# Antibody Fv variants against a Gammaproteobacteria transposase

Target, a transposase from Gammaproteobacteria (possibly a single domain): MQERKTYTREFKQRAASMVLDDNCSVLDVCASMQVGPTALRRWVDQVRKERQKGQPVPGTKAISEEQRELQQLRAKIKRLETEAEILKKATALLMSDPDRFS

Starting Fv, numbered sequentially along each chain: VH: EVQLVQSGAEVKKPGASVKVSCKASGYSLDDYSIHWVRQAPGQGLEWIGYINLYLDETTYRRKFQGRVTMTADTSTSTVYMELSSLRSEDTAVYYCARQIYGVSLGGFGYWGQGTLVTVSS VL: DVQVTQSPSSLSASVGDRVTITCRSSQSIISYFGNYLLSWYLHKPGKAPQLLIYEASKRASGVPDRFSGSGSGTDFTLTISSLQPEDFATYYCQQSYGKTATFGQGTKVEIK

All structures and effects on binding are computed estimates, and none has been tested experimentally.

## Step 1. Heavy-chain Y54G

Heavy-chain Y54 in CDR-H2 lies against target V19, V26, R41 and V44, with backbone-mediated hydrogen bonds to R41 and R48. Y54G is expected to weaken binding. The variant has no reliable pose, but glycine probably leaves this largely nonpolar patch uncovered.

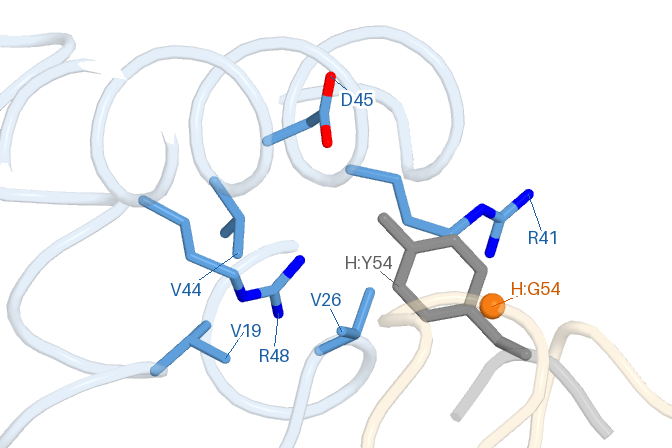
Heavy-chain Y54G, with the old side chain gray, the new residue orange and target residues including V19, V26, R41 and V44 blue. Dashes in these pictures mark polar contacts in a single prediction; the text follows the consensus of the predictions, so the two can differ.

## Step 2. Heavy-chain G102N + light-chain Y36R

The backbone of heavy-chain G102 in CDR-H3 hydrogen-bonds to target D28, while light-chain Y36 in CDR-L1 has no stable contact. With both replaced, the predicted hold on the target is looser. The new contacts are uncertain. Asparagine may crowd the approach to D28, although either replacement could be responsible.

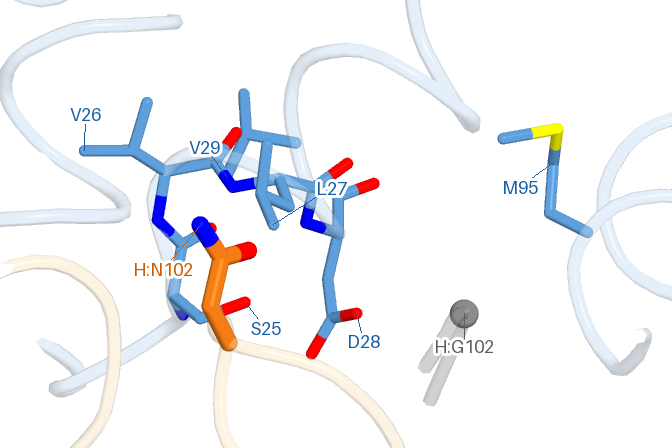
Heavy-chain G102N, overlaid on the earlier pose beside target S25 through V29.

## Step 3. Heavy-chain V103H + light-chain K58V

Heavy-chain V103 in CDR-H3 grazes target D28, and light-chain K58 in CDR-L2 makes no persistent contact. Compared with the best design so far, V103H + K58V produces looser predicted binding. The variant cannot be placed with confidence. Histidine may fit poorly where the smaller valine sits, but its effect is not isolated.

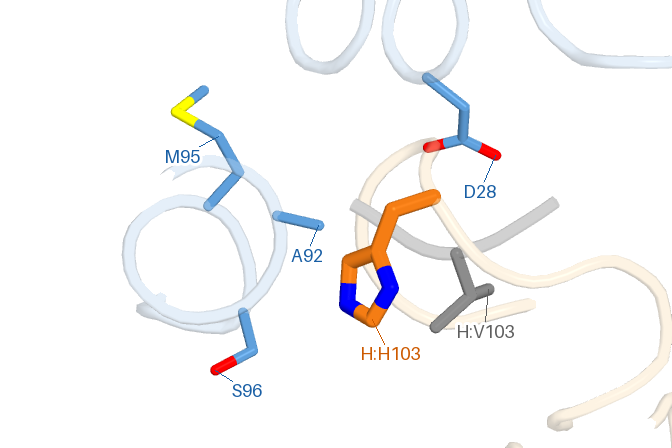
Heavy-chain V103H, overlaid on the earlier pose near target D28, A92, M95 and S96.

## Step 4. Heavy-chain Y32L + N52H

Heavy-chain Y32 in CDR-H1 rests on target S25 and L27, and heavy-chain N52 in CDR-H2 hydrogen-bonds to target N23. If both replacements go ahead, the best design so far is predicted to remain the better binder. No dependable pose emerges. The loss could reflect the missing aromatic ring, a disrupted bond to N23, or both.

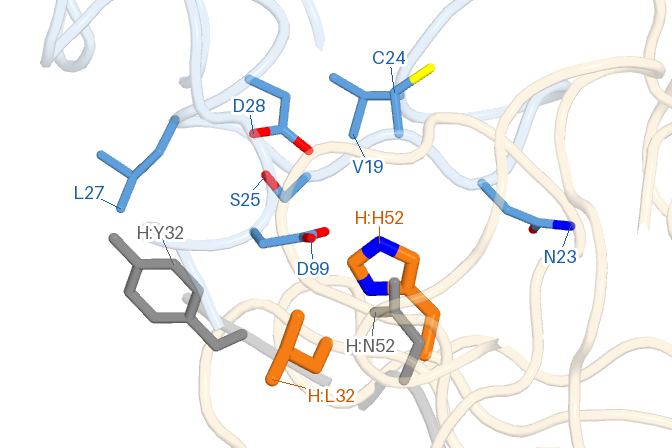
Heavy-chain Y32L + N52H near target N23, S25, L27 and D28.

## Step 5. Heavy-chain Y101N + G102H

In CDR-H3, heavy-chain Y101 contacts target L27, next to the backbone bond from heavy-chain G102 to target D28. Y101N + G102H is expected to weaken binding. The geometry is unresolved, but this step shares with step 2 an added side chain at position 102, which suggests limited room there.

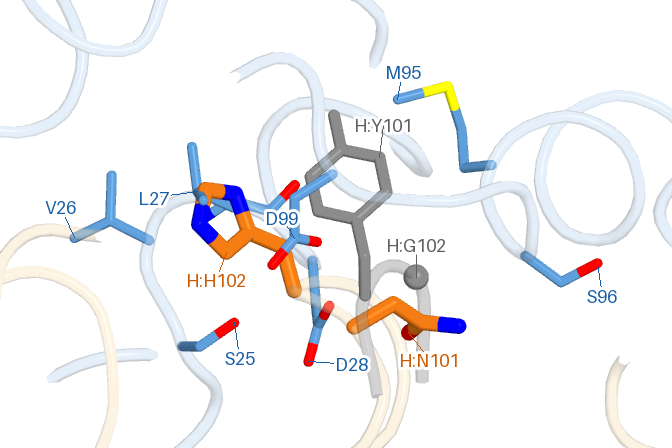
Heavy-chain Y101N + G102H, overlaid on the earlier pose beside target S25 through D28.

## Step 6. Heavy-chain L55Y

Heavy-chain L55 in CDR-H2 sits against target V19 and L20. The change to tyrosine gives a looser modeled hold on the target. Its contacts cannot be assigned, though a long, rigid ring with a polar tip plausibly suits these aliphatic residues less well than leucine.

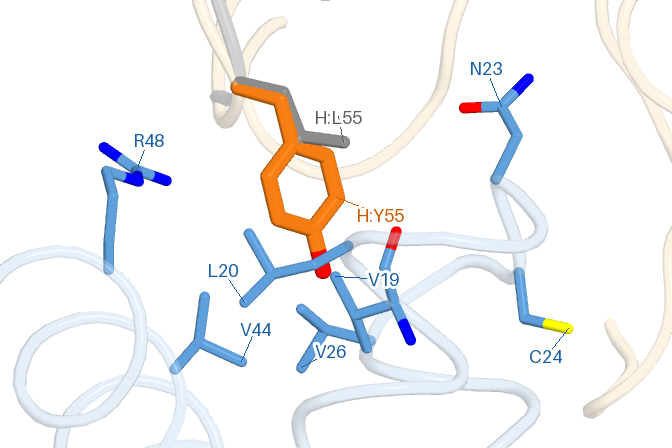
Heavy-chain L55Y, overlaid on the earlier pose near target V19, L20, V44 and R48.

## Step 7. Light-chain K99S

Light-chain K99 in CDR-L3 hydrogen-bonds to the backbone of target L20 and lies along D21 and D22. Relative to the best design so far, K99S produces looser computed binding. The pose is uncertain. Serine is probably too short to reach that backbone, and it offers the aspartates no complementary charge.

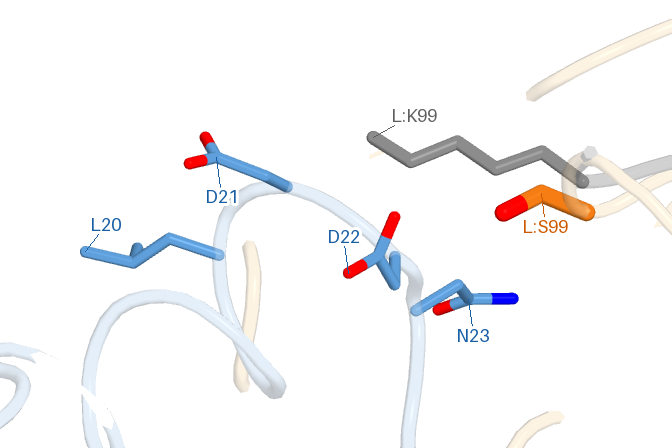
Light-chain K99S, overlaid on the earlier pose beside target L20 through N23.

## Step 8. Light-chain I30S

Light-chain I30 in CDR-L1 has no consistent target contact. If it becomes serine, the variant is predicted to roughly match the best design so far. No reliable pose is available, but the result suggests that this side chain contributes little. The starting design stays in place.

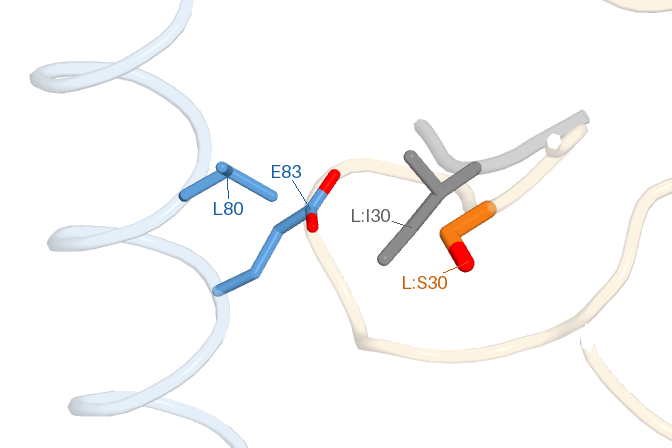
Light-chain I30S near target L80 and E83.

## Step 9. Heavy-chain G106K

Heavy-chain G106 in CDR-H3 makes no stable contact with the target. G106K is expected to improve binding greatly and is carried forward. The lysine also lacks a steady partner, and heavy-chain Y54 loses its hydrogen bond to the backbone of target R41, so direct contacts do not explain the gain. Attraction to the acidic surface around target D22, or a less flexible loop, may contribute.

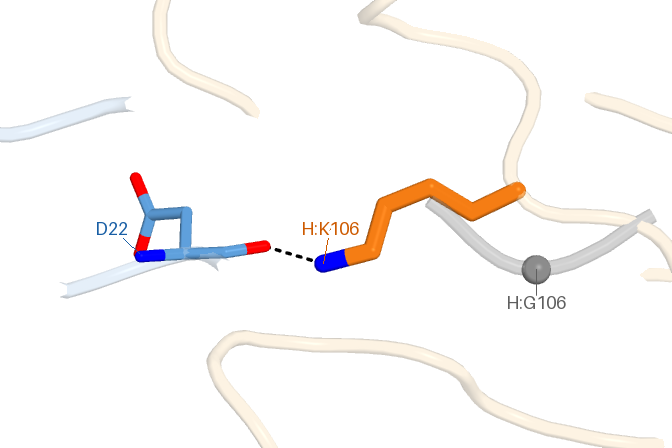
Heavy-chain G106K near target D22, with the two binders superimposed.

## Step 10. Heavy-chain Y32M + L55M

Heavy-chain Y32 now touches target S25 and hydrogen-bonds to D28. Heavy-chain L55 contacts target V19, L20 and R48, and its backbone bonds to R48. With methionine at both positions, the predicted hold is far looser. The variant has no trustworthy pose. Methionine cannot supply the tyrosine hydroxyl and may pack less firmly than leucine, but the two effects are not separated.

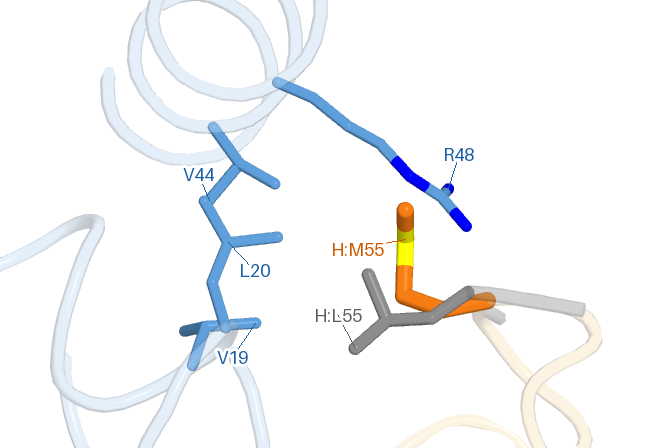
Heavy-chain L55M, overlaid on the earlier pose near target V19, L20, V44 and R48.

## Step 11. Light-chain S31Y

Light-chain S31 in CDR-L1 has no lasting contact in the best design so far. Against that design, S31Y produces about equivalent predicted binding and is not kept. The tyrosine lies against target M18, D22 and C24 and hydrogen-bonds to D22, while light-chain F33 loses its packing with target M18 and M33. The gains and losses may cancel.

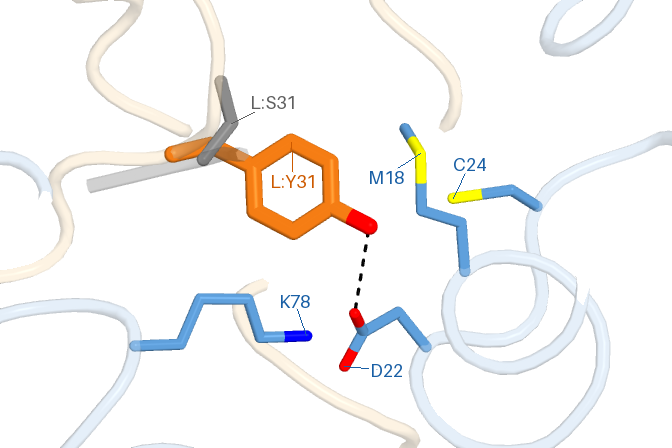
Light-chain S31Y near target M18, D22 and C24, with the two binders superimposed.

## Step 12. Light-chain S31R

The same unengaged light-chain S31 is replaced by arginine. If S31R goes ahead, the best design so far is expected to remain the better binder. The arginine forms a salt bridge with target D22, but the pose shifts. The rearrangement may cost more than the charge pair returns.

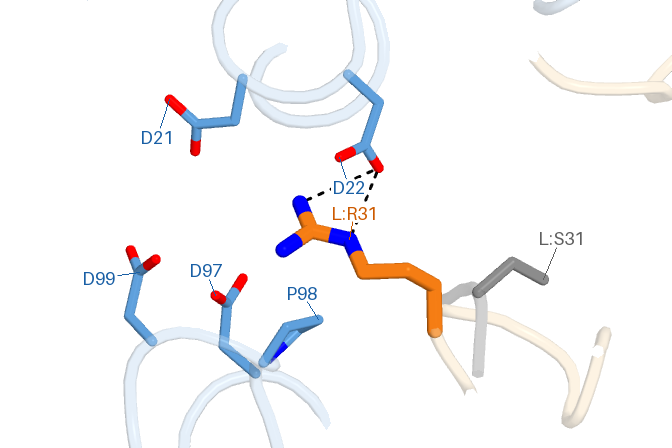
Light-chain S31R near target D21, D22, D97 and D99, with the two binders superimposed.

## Step 13. Heavy-chain T58A + light-chain T100S

Neither heavy-chain T58 in CDR-H2 nor light-chain T100 in CDR-L3 steadily touches the target. T58A + T100S is expected to improve binding, and both replacements are carried forward. The new residues also lack stable contacts, but the pose shifts: heavy-chain E57 gains a salt bridge with target R48, and heavy-chain Y54 leaves target V44. Removing branched side chains may let the loops settle differently, though neither replacement can be credited alone.

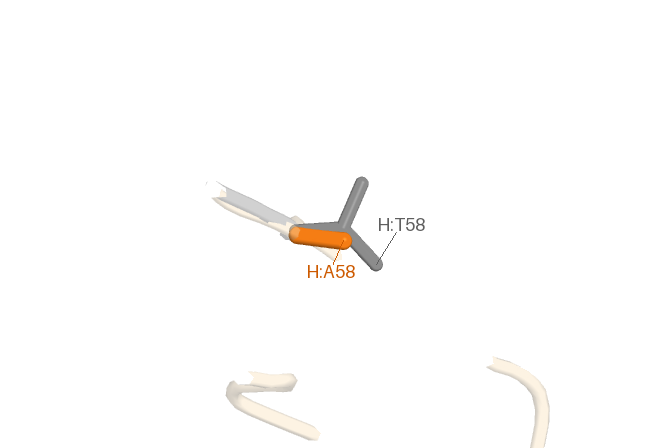
Heavy-chain T58A, with no target residue close enough to be drawn.

## Step 14. Light-chain S28E + F33I

In CDR-L1, light-chain S28 has no regular partner, whereas light-chain F33 nestles against target M18, S32 and M33. The double change gives a looser computed hold. The glutamate makes no stable contact, and the isoleucine only brushes M18 and S32. The pose shifts, returning heavy-chain Y54 to target V44 but breaking the bridge from heavy-chain E57 to target R48. Loss of aromatic packing against the methionines is a plausible cause, although S28E may contribute.

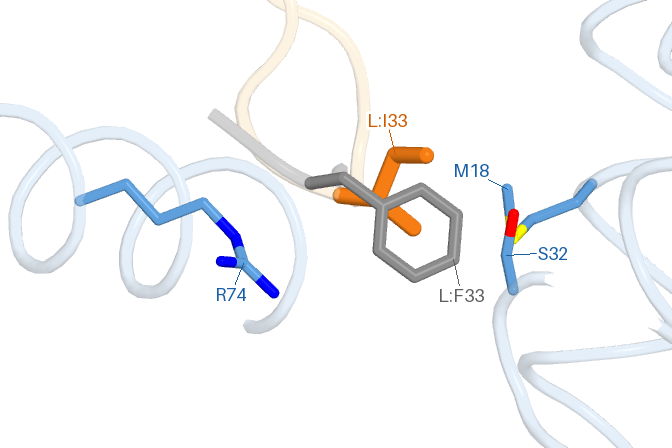
Light-chain F33I near target M18, S32 and R74, with the two binders superimposed.

## Step 15. Heavy-chain G102T + light-chain S31T

Heavy-chain G102 still bonds through its backbone to target D28, and light-chain S31 remains unengaged. Compared with the best design so far, G102T + S31T produces far looser predicted binding. The new contacts are unresolved. Every variant lacking this glycine fares worse, which suggests a need for its small size or backbone freedom, though each carries a second replacement.

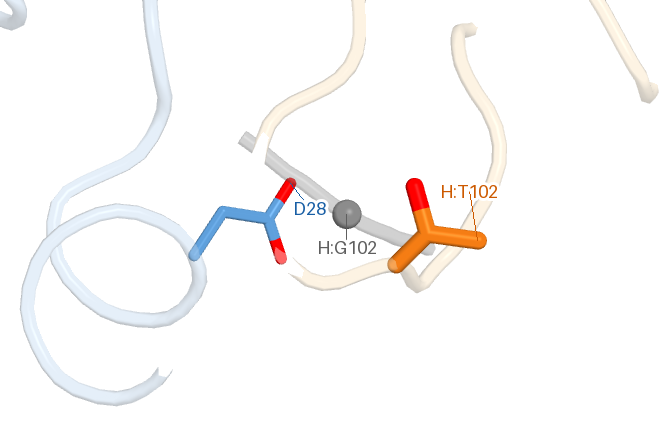
Heavy-chain G102T beside target D28.

## Step 16. Heavy-chain K106N + light-chain S28D

Heavy-chain K106 now hydrogen-bonds to the backbone of target D22, while light-chain S28 has no stable contact. If K106N + S28D goes ahead, the best design so far is predicted to remain much the better binder. Neither new residue engages the target steadily, the pose moves, and heavy-chain V103 loses contact with target C24. Together with step 9, this suggests that the lysine's reach and charge matter. The added aspartate may also be unfavorable toward an acidic site.

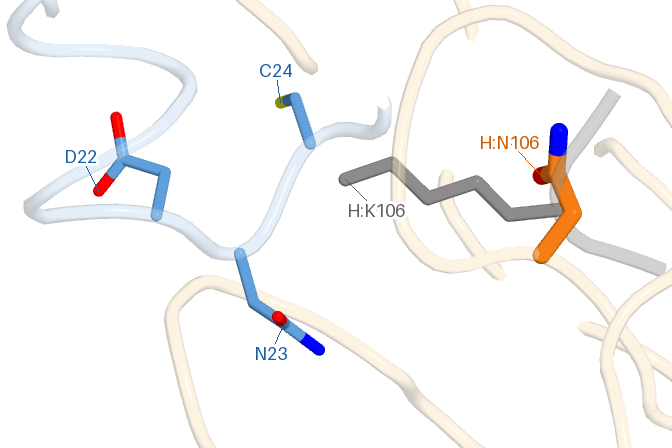
Heavy-chain K106N near target D22, N23 and C24.

## Step 17. Heavy-chain Y101A + L105A

In CDR-H3, heavy-chain Y101 now only skims target D28, and heavy-chain L105 has no persistent contact. Y101A + L105A is expected to improve binding, and both replacements are kept. The alanines touch the target as little as their predecessors. Elsewhere, the heavy-chain D31 backbone gains a hydrogen bond to target S25, and heavy-chain K106 gains one to the backbone of target N23. Bonds from heavy-chain Q99 to target D28 and from light-chain Y32 to target R14 are lost. Trimming little-used bulk may help the Fv seat against the target's D22–S25 loop.

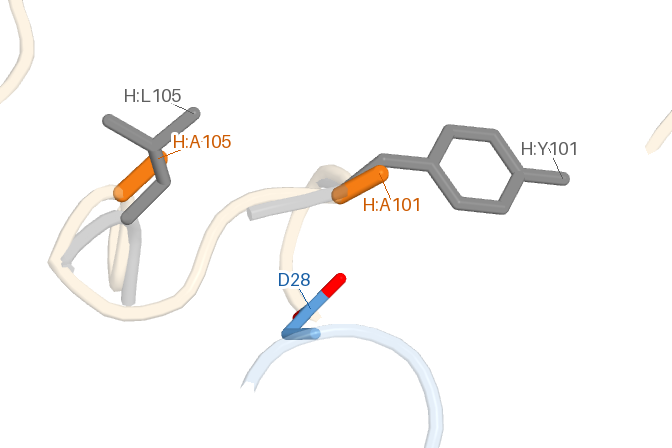
Heavy-chain Y101A + L105A near target D28, with the two binders superimposed.

## Final design and target preferences

The best design overall comes from step 17 and carries heavy-chain T58A + Y101A + L105A + G106K and light-chain T100S. It is predicted to bind far better than the starting Fv, and its interface is modeled with confidence.

Final Fv: VH: EVQLVQSGAEVKKPGASVKVSCKASGYSLDDYSIHWVRQAPGQGLEWIGYINLYLDEATYRRKFQGRVTMTADTSTSTVYMELSSLRSEDTAVYYCARQIAGVSAKGFGYWGQGTLVTVSS VL: DVQVTQSPSSLSASVGDRVTITCRSSQSIISYFGNYLLSWYLHKPGKAPQLLIYEASKRASGVPDRFSGSGSGTDFTLTISSLQPEDFATYYCQQSYGKSATFGQGTKVEIK

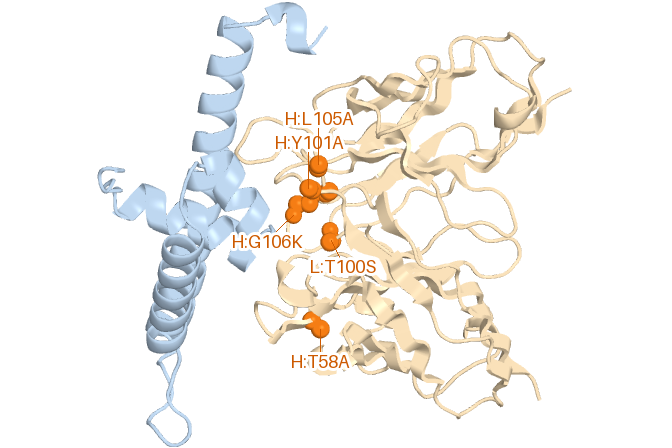
The final complex, with the target pale blue, the binder pale orange and side chains that differ from the start as orange spheres.

The predictions favor polar contacts around target D21–S25. Long, positive side chains suit heavy-chain 106 and light-chain 99, where lysines reach the target backbone beside acidic residues. Heavy-chain S33 and N52 hydrogen-bond to target N23, and heavy-chain Y50 lies against it. Nearby, target D28 is held by heavy-chain Y32 and the backbone of heavy-chain G102, with a compact valine at heavy-chain 103 alongside.

Nonpolar packing flanks these contacts. The models favor an aromatic ring at heavy-chain 54 against target V19, V26 and R41, leucine at heavy-chain 55 against target V19 and L20, and phenylalanine at light-chain 33 against target M18 and M33. Small residues are preferred at heavy-chain 58, 101 and 105 and light-chain 100, although they are tested only in pairs.

The predictions disfavor shortening either lysine, stripping the ring from heavy-chain 54, or placing tyrosine at heavy-chain 55. Paired replacements also argue, less directly, against a side chain at heavy-chain 102, an acid at light-chain 28, and loss of the rings at heavy-chain 32 and light-chain 33. Larger residues at light-chain 31 add contacts but disturb the existing fit, and bring no predicted gain over serine.